How does a small protein grip a surface that is mostly β-strand and studded with acidic side chains? The site considered here, on anti-sigma F factor from Oceanobacillus iheyensis, mixes glutamates with aromatic and aliphatic residues, so a binder has to cover greasy surface without stranding charges away from water.

The target sequence: MKNEMSLAFASVSENEAFARVAVASFITQLDPTMDELTEIKTVVSEAVTNSIIHGYHNEPHHKVYIECVLQDDEIEITIRDEGVGIKDIDEAREPLYTSKPELERSGMGFTIIENFMDSVEVISAPEKGTSVYMTKQLSKSKTVYN

The starting nanobody: QLQLVESGGGLVQAGGSMRLSCAASGTVYIARMGWHRQAPGKQRELVAKILAGRERYDDSVKGRFTISRDNTKNTVYLQMNSLKVEDTAVYYCAARDAFSSDDDYWGQGTQVTVSS

Predicted starting complex, target first:
């Protein structure tokens, strides 16, 4: 079974709560555990907050984009902004294909995201923005007959 | 502009193996890469994809095909083992630009023909 949705919303702090609730509501069709729901909500909150605060500097006229794909008890979440990008990228405006140590030095809560998700990739470039790609396999699929 | 070039297709006997390659070029950053195929008279279908290091396969190829990616060369590979006549199709490489909401970019395709 496959289902998908996408959101775009203004970069105002009130929309962080909307975003995490919308994603959590969408994934309920896979019957996640309460812990899994809480983890996904936390991850969405961290990533959206990074876009609003760090990507857009709290300027409210920009957009944050979320894509969520559900397939066979796996969740793919993409959170994208068009902001300034992660500052710890080199001065030559080279994009960041990040490893975990570089993410931890950013100070943007990516350790929390990596702790809760099965895979995380961050792609960022100065003045192009930041895209966070995350996957999580729900535990009912991991534990069933394996 | 992102350009995708597939290589490695051709004719192979059933039970044989073949490796496809797809090189991405251009000044874009790639989040997702994968392989699709289209058999004559059928819809294009996903074969395998890789996103954030996570591999996913269509059930029809699980255990026979392996996708891998070399990020240093922006290249994705599809190792196809134990090939069957029903694997005959045009195989397309697909990739998504990390900074765009646009649809996937597609290569021109490479023919794989499995003879009995």
């Amino acid at each position: 079974m496959k289902n998908e949705m996408s959101l775009a919303f203004a970069s105002v702090s009130e929309n962080e709560a909307f975003a995490r609730v919308a994603v959590a509501s969408f994934i309920t069709q896979l019957d996640p555990t309460m812990d899994e729901l809480t983890e996904i909500k936390t991850v969405v909150s961290e990533a959206v907050t990074n876009s609003i605060i760090h990507g857009y500097h709290n300027e409210p006229h920009h957009k944050v984009y979320i894509e969520c794909v559900l397939q066979d008890d796996e969740i793919e979440i993409t959170i994208r902004d068009e902001g300034v990008g992660i500052k710890d990228i080199d001065e030559a405006r080279e994009p960041l294909y990040t490893s975990k140590p570089e993410l931890e030095r950013s100070g943007m809560g990516f350790t929390i995201i990596e702790n809760f998700m099965d895979s995380v990739e961050v792609i960022s470039a100065p003045e192009k923005g930041t895209s966070v790609y995350m996957t999580k396999q729900l535990s009912k699929s991991k534990t069933v007959y394996n | 502009q992102l350009q995708l070039v597939e290589s490695g297709g051709g004719l192979v006997q059933a039970g044989g193996s073949m490796r496809l390659s797809c090189a991405a070029s251009g000044t874009v950053y790639i989040a997702r890469m994968g392989w699709h195929r289209q058999a004559p008279g059928k819809q294009r279908e996903l074969v395998a994809k890789i996103l954030a290091g996570r591999e996913r396969y269509d059930d029809s190829v699980k255990g026979r095909f392996t996708i891998s990616r070399d990020n240093t060369k922006n290249t994705v590979y599809l190792q196809m083992n134990s090939l069957k006549v029903e694997d005959t199709a045009v195989y397309y490489c697909a990739a998504r630009d990390a900074f765009s909401s646009d649809d996937d970019y597609w290569g021109q395709g490479t023919q794989v023909t499995v003879s009995s």

All structures here were computed, so every effect on binding is a prediction rather than a measurement. Residues are numbered sequentially along each chain, not by an antibody scheme. Each variant was built on the best design so far, the incumbent, and compared with it.

The first variant was I30→L + G53→D + S101→D + D103→Y. Binder I30 made a backbone hydrogen bond to target Y97, binder S101 hydrogen-bonded to target R80, and the other two had no consistent partner. The predicted interaction lost a great deal of strength against the incumbent. No reliable bound arrangement emerged, leaving no way to single out a mutation.

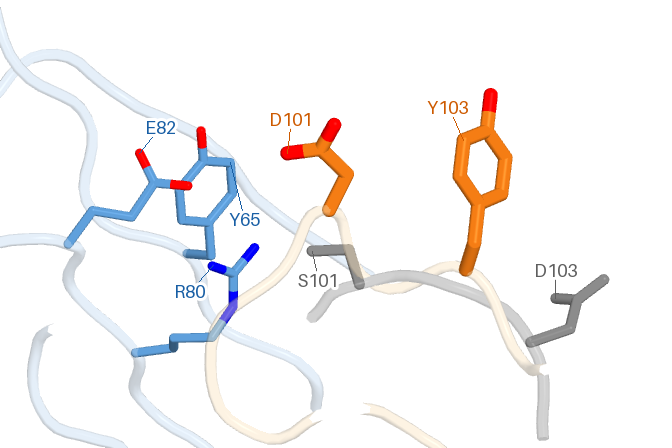
S101→D and D103→Y near target Y65, R80 and E82, with old side chains gray, new ones orange and target residues blue. These views use one predicted model apiece and draw its polar contacts as dashes; the discussion ignores those that don't recur across predictions.

S101→P altered only the CDR3 serine that bonded to target R80. In sum, predicted binding moved neither up nor down. Proline rested against R80, while binder Y29 traded target P95 for E94 and I123. The serine's hydrogen bond therefore seemed replaceable.

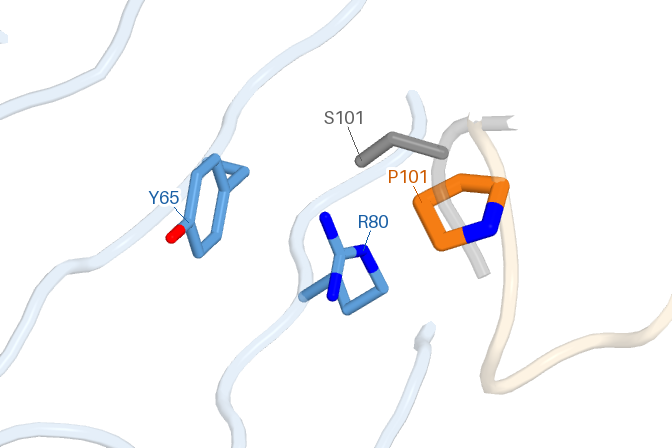
S101→P beside target Y65 and R80.

A98→E changed a CDR3 alanine that lay against target I123 and made backbone hydrogen bonds to target S131 and Y133. On this target it was a probable impairment, and a large one. The complex could not be modeled with confidence, but pressing a carboxylate against a hydrophobic patch would plausibly cost it its hydration with nothing in return.

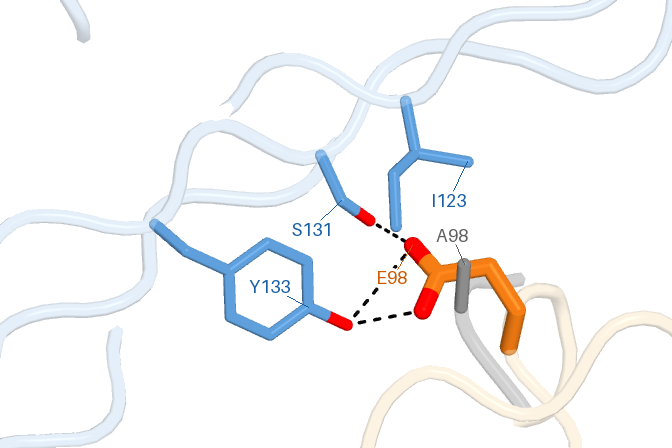
A98→E among target I123, S131 and Y133.

M33→A shortened a CDR1 residue with no lasting target contact. Following this mutation, the complex was predicted to be far more stable, and the variant became the incumbent. Alanine made no steady contact either, but salt bridges appeared from binder R32 to target E67 and from framework R69 to target E121. Removing bulk may have let the nanobody settle differently against the strands.

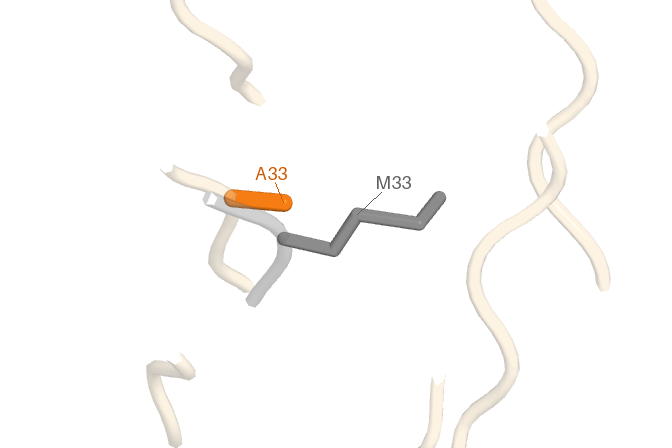
M33→A, with no target residue near enough to draw.

Next came L51→I + A52→Y + R56→H + S100→W. In CDR2, L51 touched target E76 and Y133, A52 touched target S119 and Y133, and R56 paired with target D72 and E74. In CDR3, S100 grazed target R80. The prediction was a much worse binder, with no trustworthy placement on the target. Crowding at position 52 and the loss of arginine's charge were both plausible causes, but neither was tested alone.

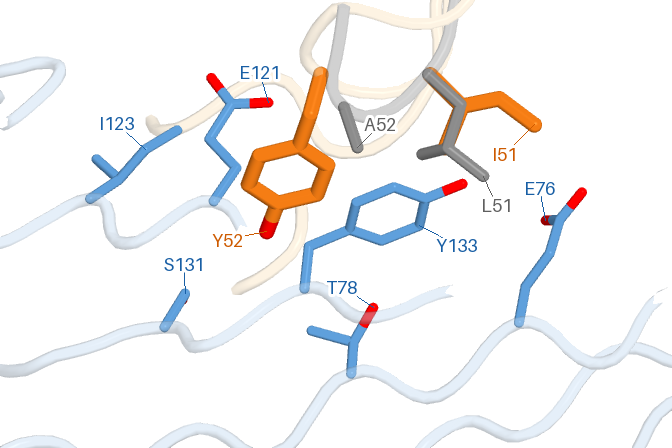
A52→Y and L51→I near target E76, E121 and Y133, with the old binder laid onto the new pose.

A31→G removed a CDR1 methyl group that sat against target Y133. The modeled interaction kept about the strength of the incumbent, which stayed in place. Glycine only brushed target I123 and Y133, and binder A98 lost its backbone hydrogen bond to Y133. Neither the methyl nor that bond appeared essential.

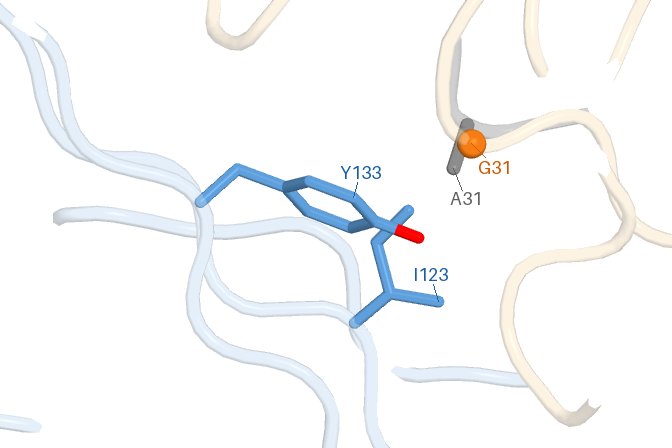
A31→G beside target I123 and Y133.

Y29→I + R96→H + A98→W + F99→Q reworked two loops. Binder Y29 had touched target P95 and K128, and R96 had paired with target E67. Binder A98 and F99 both met target I123, with the phenylalanine extending over S124, A125, K128 and G129. Overall, predicted binding held level, and the mutations were not kept.

Glutamine retained only a backbone hydrogen bond to target R80, while W98 covered much of the vacated patch. Binder H96 met target Y133, and I29 met target Y97 and I123. One aromatic ring may have stood in for its neighbor.

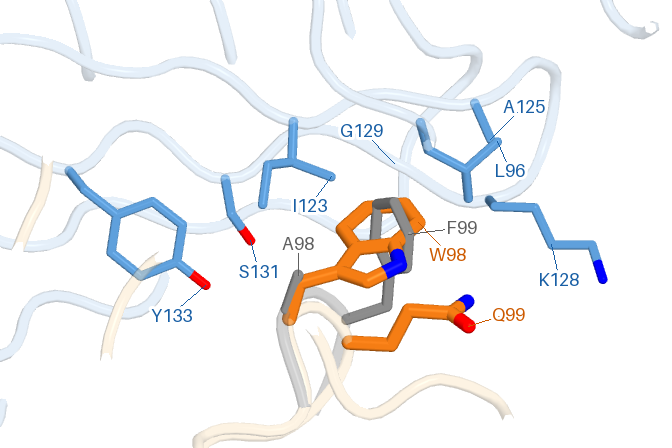
A98→W and F99→Q near target L96, I123, A125, K128 and S131.

L51→F put a ring in place of the CDR2 leucine lying on target E76 and Y133. The models marked it a probable improvement, and it was carried forward. Phenylalanine kept both contacts and also reached target T135. Its broad, flat face probably covered the strands more fully, outweighing the contacts that binder Y29 and A98 gave up.

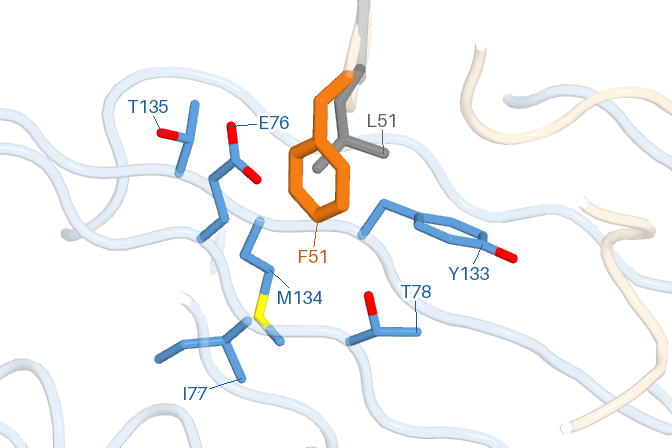
L51→F against target E76, Y133, T135 and their neighbors.

S101→N returned to the binder serine that bonded to target R80. After the swap, the computed complex was about equally stable, so serine stayed. Asparagine preserved the hydrogen bond and added contact with target Y65, apparently too little to matter.

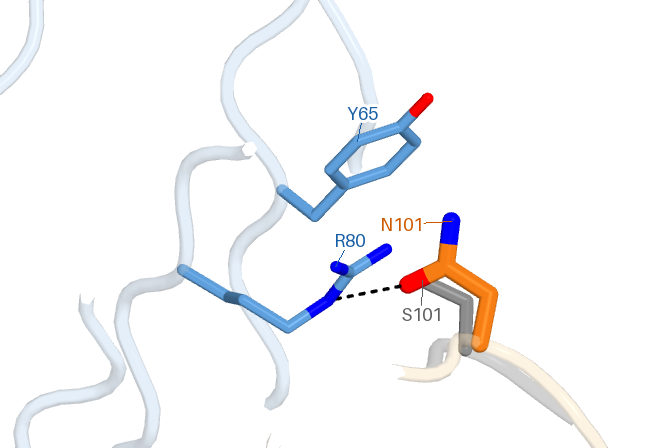
S101→N beside target Y65 and R80.

A31→G was then tried with F51 in place, again removing the methyl next to target Y133. The result was a slightly better predicted binder and a new incumbent. Glycine skimmed target E121, I123 and Y133, while binder A52 gained a backbone hydrogen bond to target S119 and contact with M134. Since the same mutation had been neutral earlier, its small benefit may have depended on how the phenylalanine-bearing CDR2 sat.

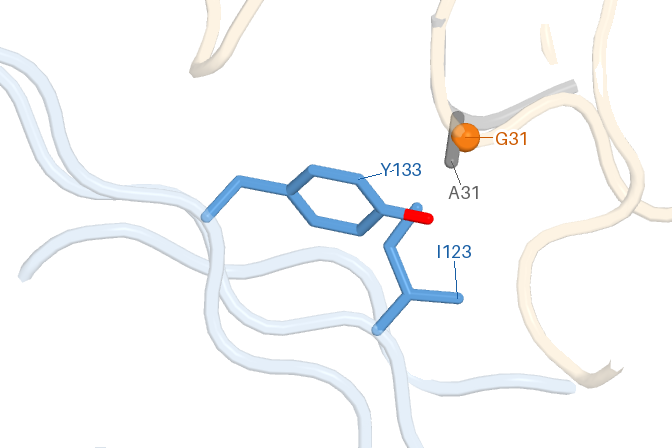
A31→G near target I123 and Y133.

Y29→N replaced the CDR1 ring resting on target P95 with a small amide. The predicted interaction matched the incumbent's in strength, and tyrosine was retained. Asparagine still reached P95, and binder R56 gained contacts including a salt bridge to target E76. A ring did not seem necessary at position 29.

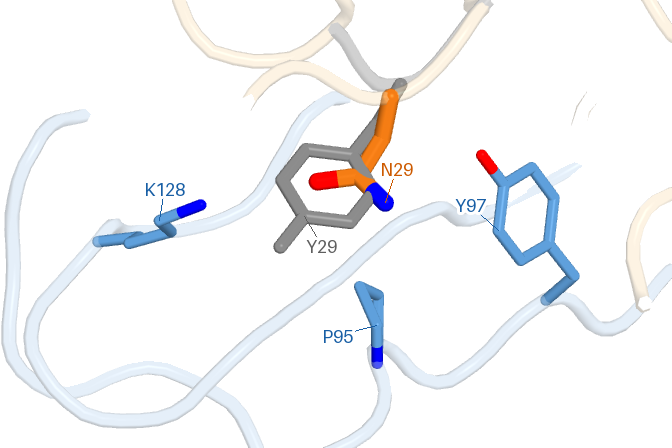
Y29→N near target P95, Y97 and K128.

F51→W enlarged the binder ring covering target E76, Y133 and T135. Predicted binding went sharply downward. Tryptophan kept those contacts and added target I77 and M134, but binder A52 lost its hold on target S119, and the salt bridge from binder R32 to target E67 disappeared. The indole probably exceeded the available room and displaced other parts of the interface. Touching more residues locally did not make a better overall fit.

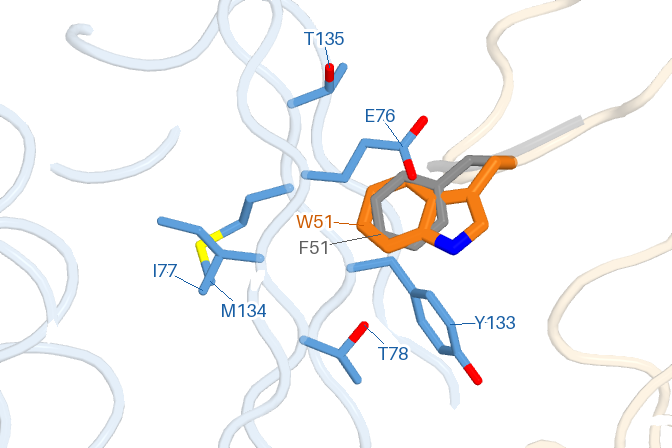
F51→W against target E76, I77, Y133, M134 and T135.

E55→P changed a CDR2 glutamate that had no regular partner on the target. It was a probable wash and was not adopted. Proline also stayed out of contact. Nearby, binder K49 and R56 gained hydrogen bonds to target Q71 and Q137 respectively, while A52 lost touch with target M134.

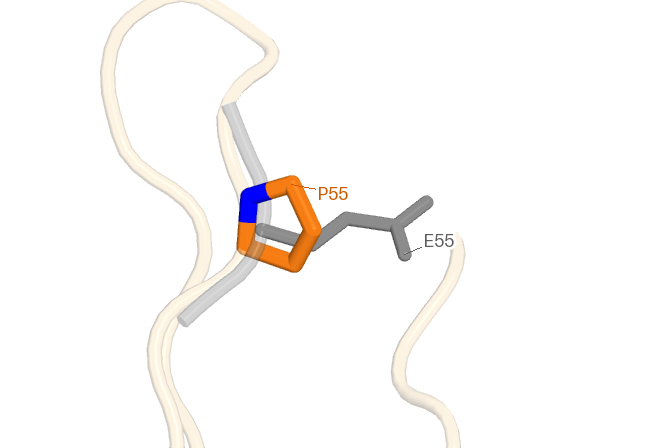
E55→P, with no target residue within drawing range.

G53→L added a side chain to a CDR2 glycine whose backbone hydrogen-bonded to target E121. With leucine there, the modeled complex was about as stable as before, and glycine remained. The hydrogen bond gave way to packing against E121, and binder A52 lost its packing on target S119, perhaps an even trade.

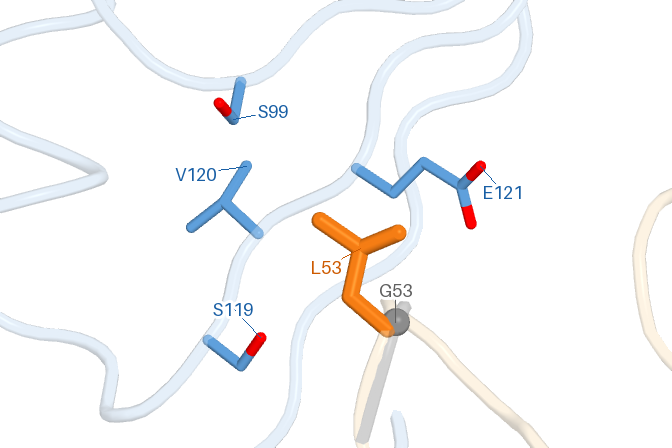
G53→L near target S99, S119, V120 and E121.

R32→Y + F51→L + R54→Y + F99→Y involved all three CDRs. Binder R32 had paired with target E67, and R54 with target E74 and D118, while the phenylalanines covered the patches around target Y133 and I123. This made a far worse predicted binder, with no dependable bound structure. Leucine had already ranked below phenylalanine at position 51, and removing two positive charges facing acidic residues may have added to the cost.

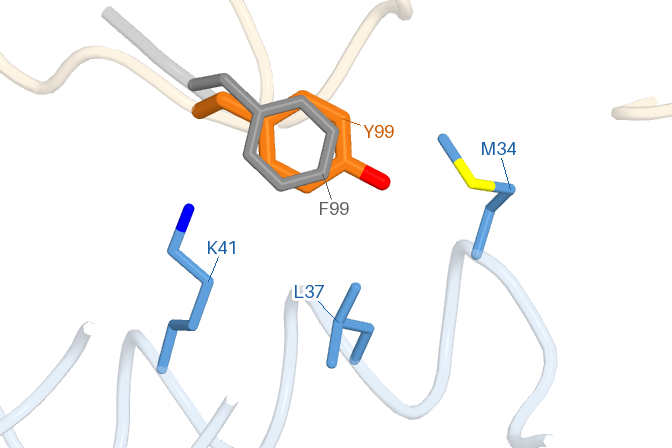
F99→Y with target M34, L37 and K41, the old binder laid onto the new pose.

F99→S removed the CDR3 ring spread across target I123, S124, A125, K128 and G129. The computed interaction lost strength against the incumbent. Serine kept the backbone hydrogen bond to target R80 but none of the packing, although binder Y29 picked up I123 and A125. Unlike the earlier glutamine variant, this one had no tryptophan at position 98, which suggested that the patch needed a large ring from CDR3.

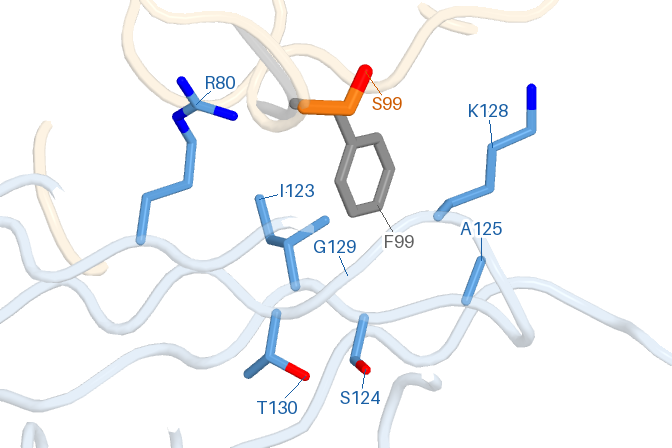
F99→S near target R80, I123, A125, K128 and G129.

In V28→L + R32→T + E55→P + D97→N, only binder R32 had a steady contact to begin with, its salt bridge to target E67. Predicted binding moved upward, and all four mutations were kept. Threonine lay against target Y133, asparagine lightly touched the same ring, and L28 and P55 made no lasting contact. E55→P alone had been neutral, but the gain could not be assigned to any one mutation. Binder R96 still paired with E67, which may have made R32 expendable.

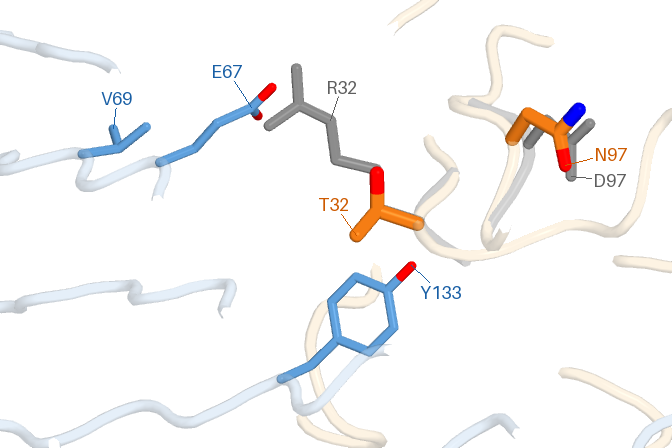
R32→T and D97→N near target E67, V69 and Y133.

That variant was the best overall. It carried V28→L + A31→G + R32→T + M33→A + L51→F + E55→P + D97→N, had a confidently modeled interface, and was predicted to bind far better than the start.

Its sequence: QLQLVESGGGLVQAGGSMRLSCAASGTLYIGTAGWHRQAPGKQRELVAKIFAGRPRYDDSVKGRFTISRDNTKNTVYLQMNSLKVEDTAVYYCAARNAFSSDDDYWGQGTQVTVSS

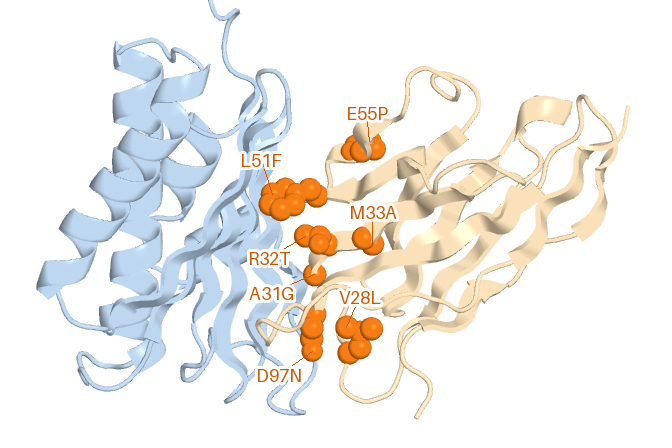
The whole final complex, with the target pale blue, the binder pale orange and side chains that differ from the start as orange spheres.

Taken together, the predictions favored two aromatic anchors surrounded by positive charge. At binder position 51, over target E76, Y133 and T135, phenylalanine did better than leucine and far better than tryptophan. At position 99, phenylalanine covered the target patch from I123 to G129, and its loss was tolerated only in a variant that included a neighboring tryptophan. Around these anchors, binder K49 paired with target E76, R54 and R56 with E74, R69 with E121, and R96 with E67, although none of those charges was tested alone.

The models also favored small residues in CDR1, strongly so for alanine at 33 and slightly for glycine at 31 once F51 was present. Binder positions 29, 53, 55 and 101 tolerated the single substitutions tried. What the predictions argued against was a glutamate at 98, an oversized ring at 51, and stripping the ring from 99 with no CDR3 side chain to take its place.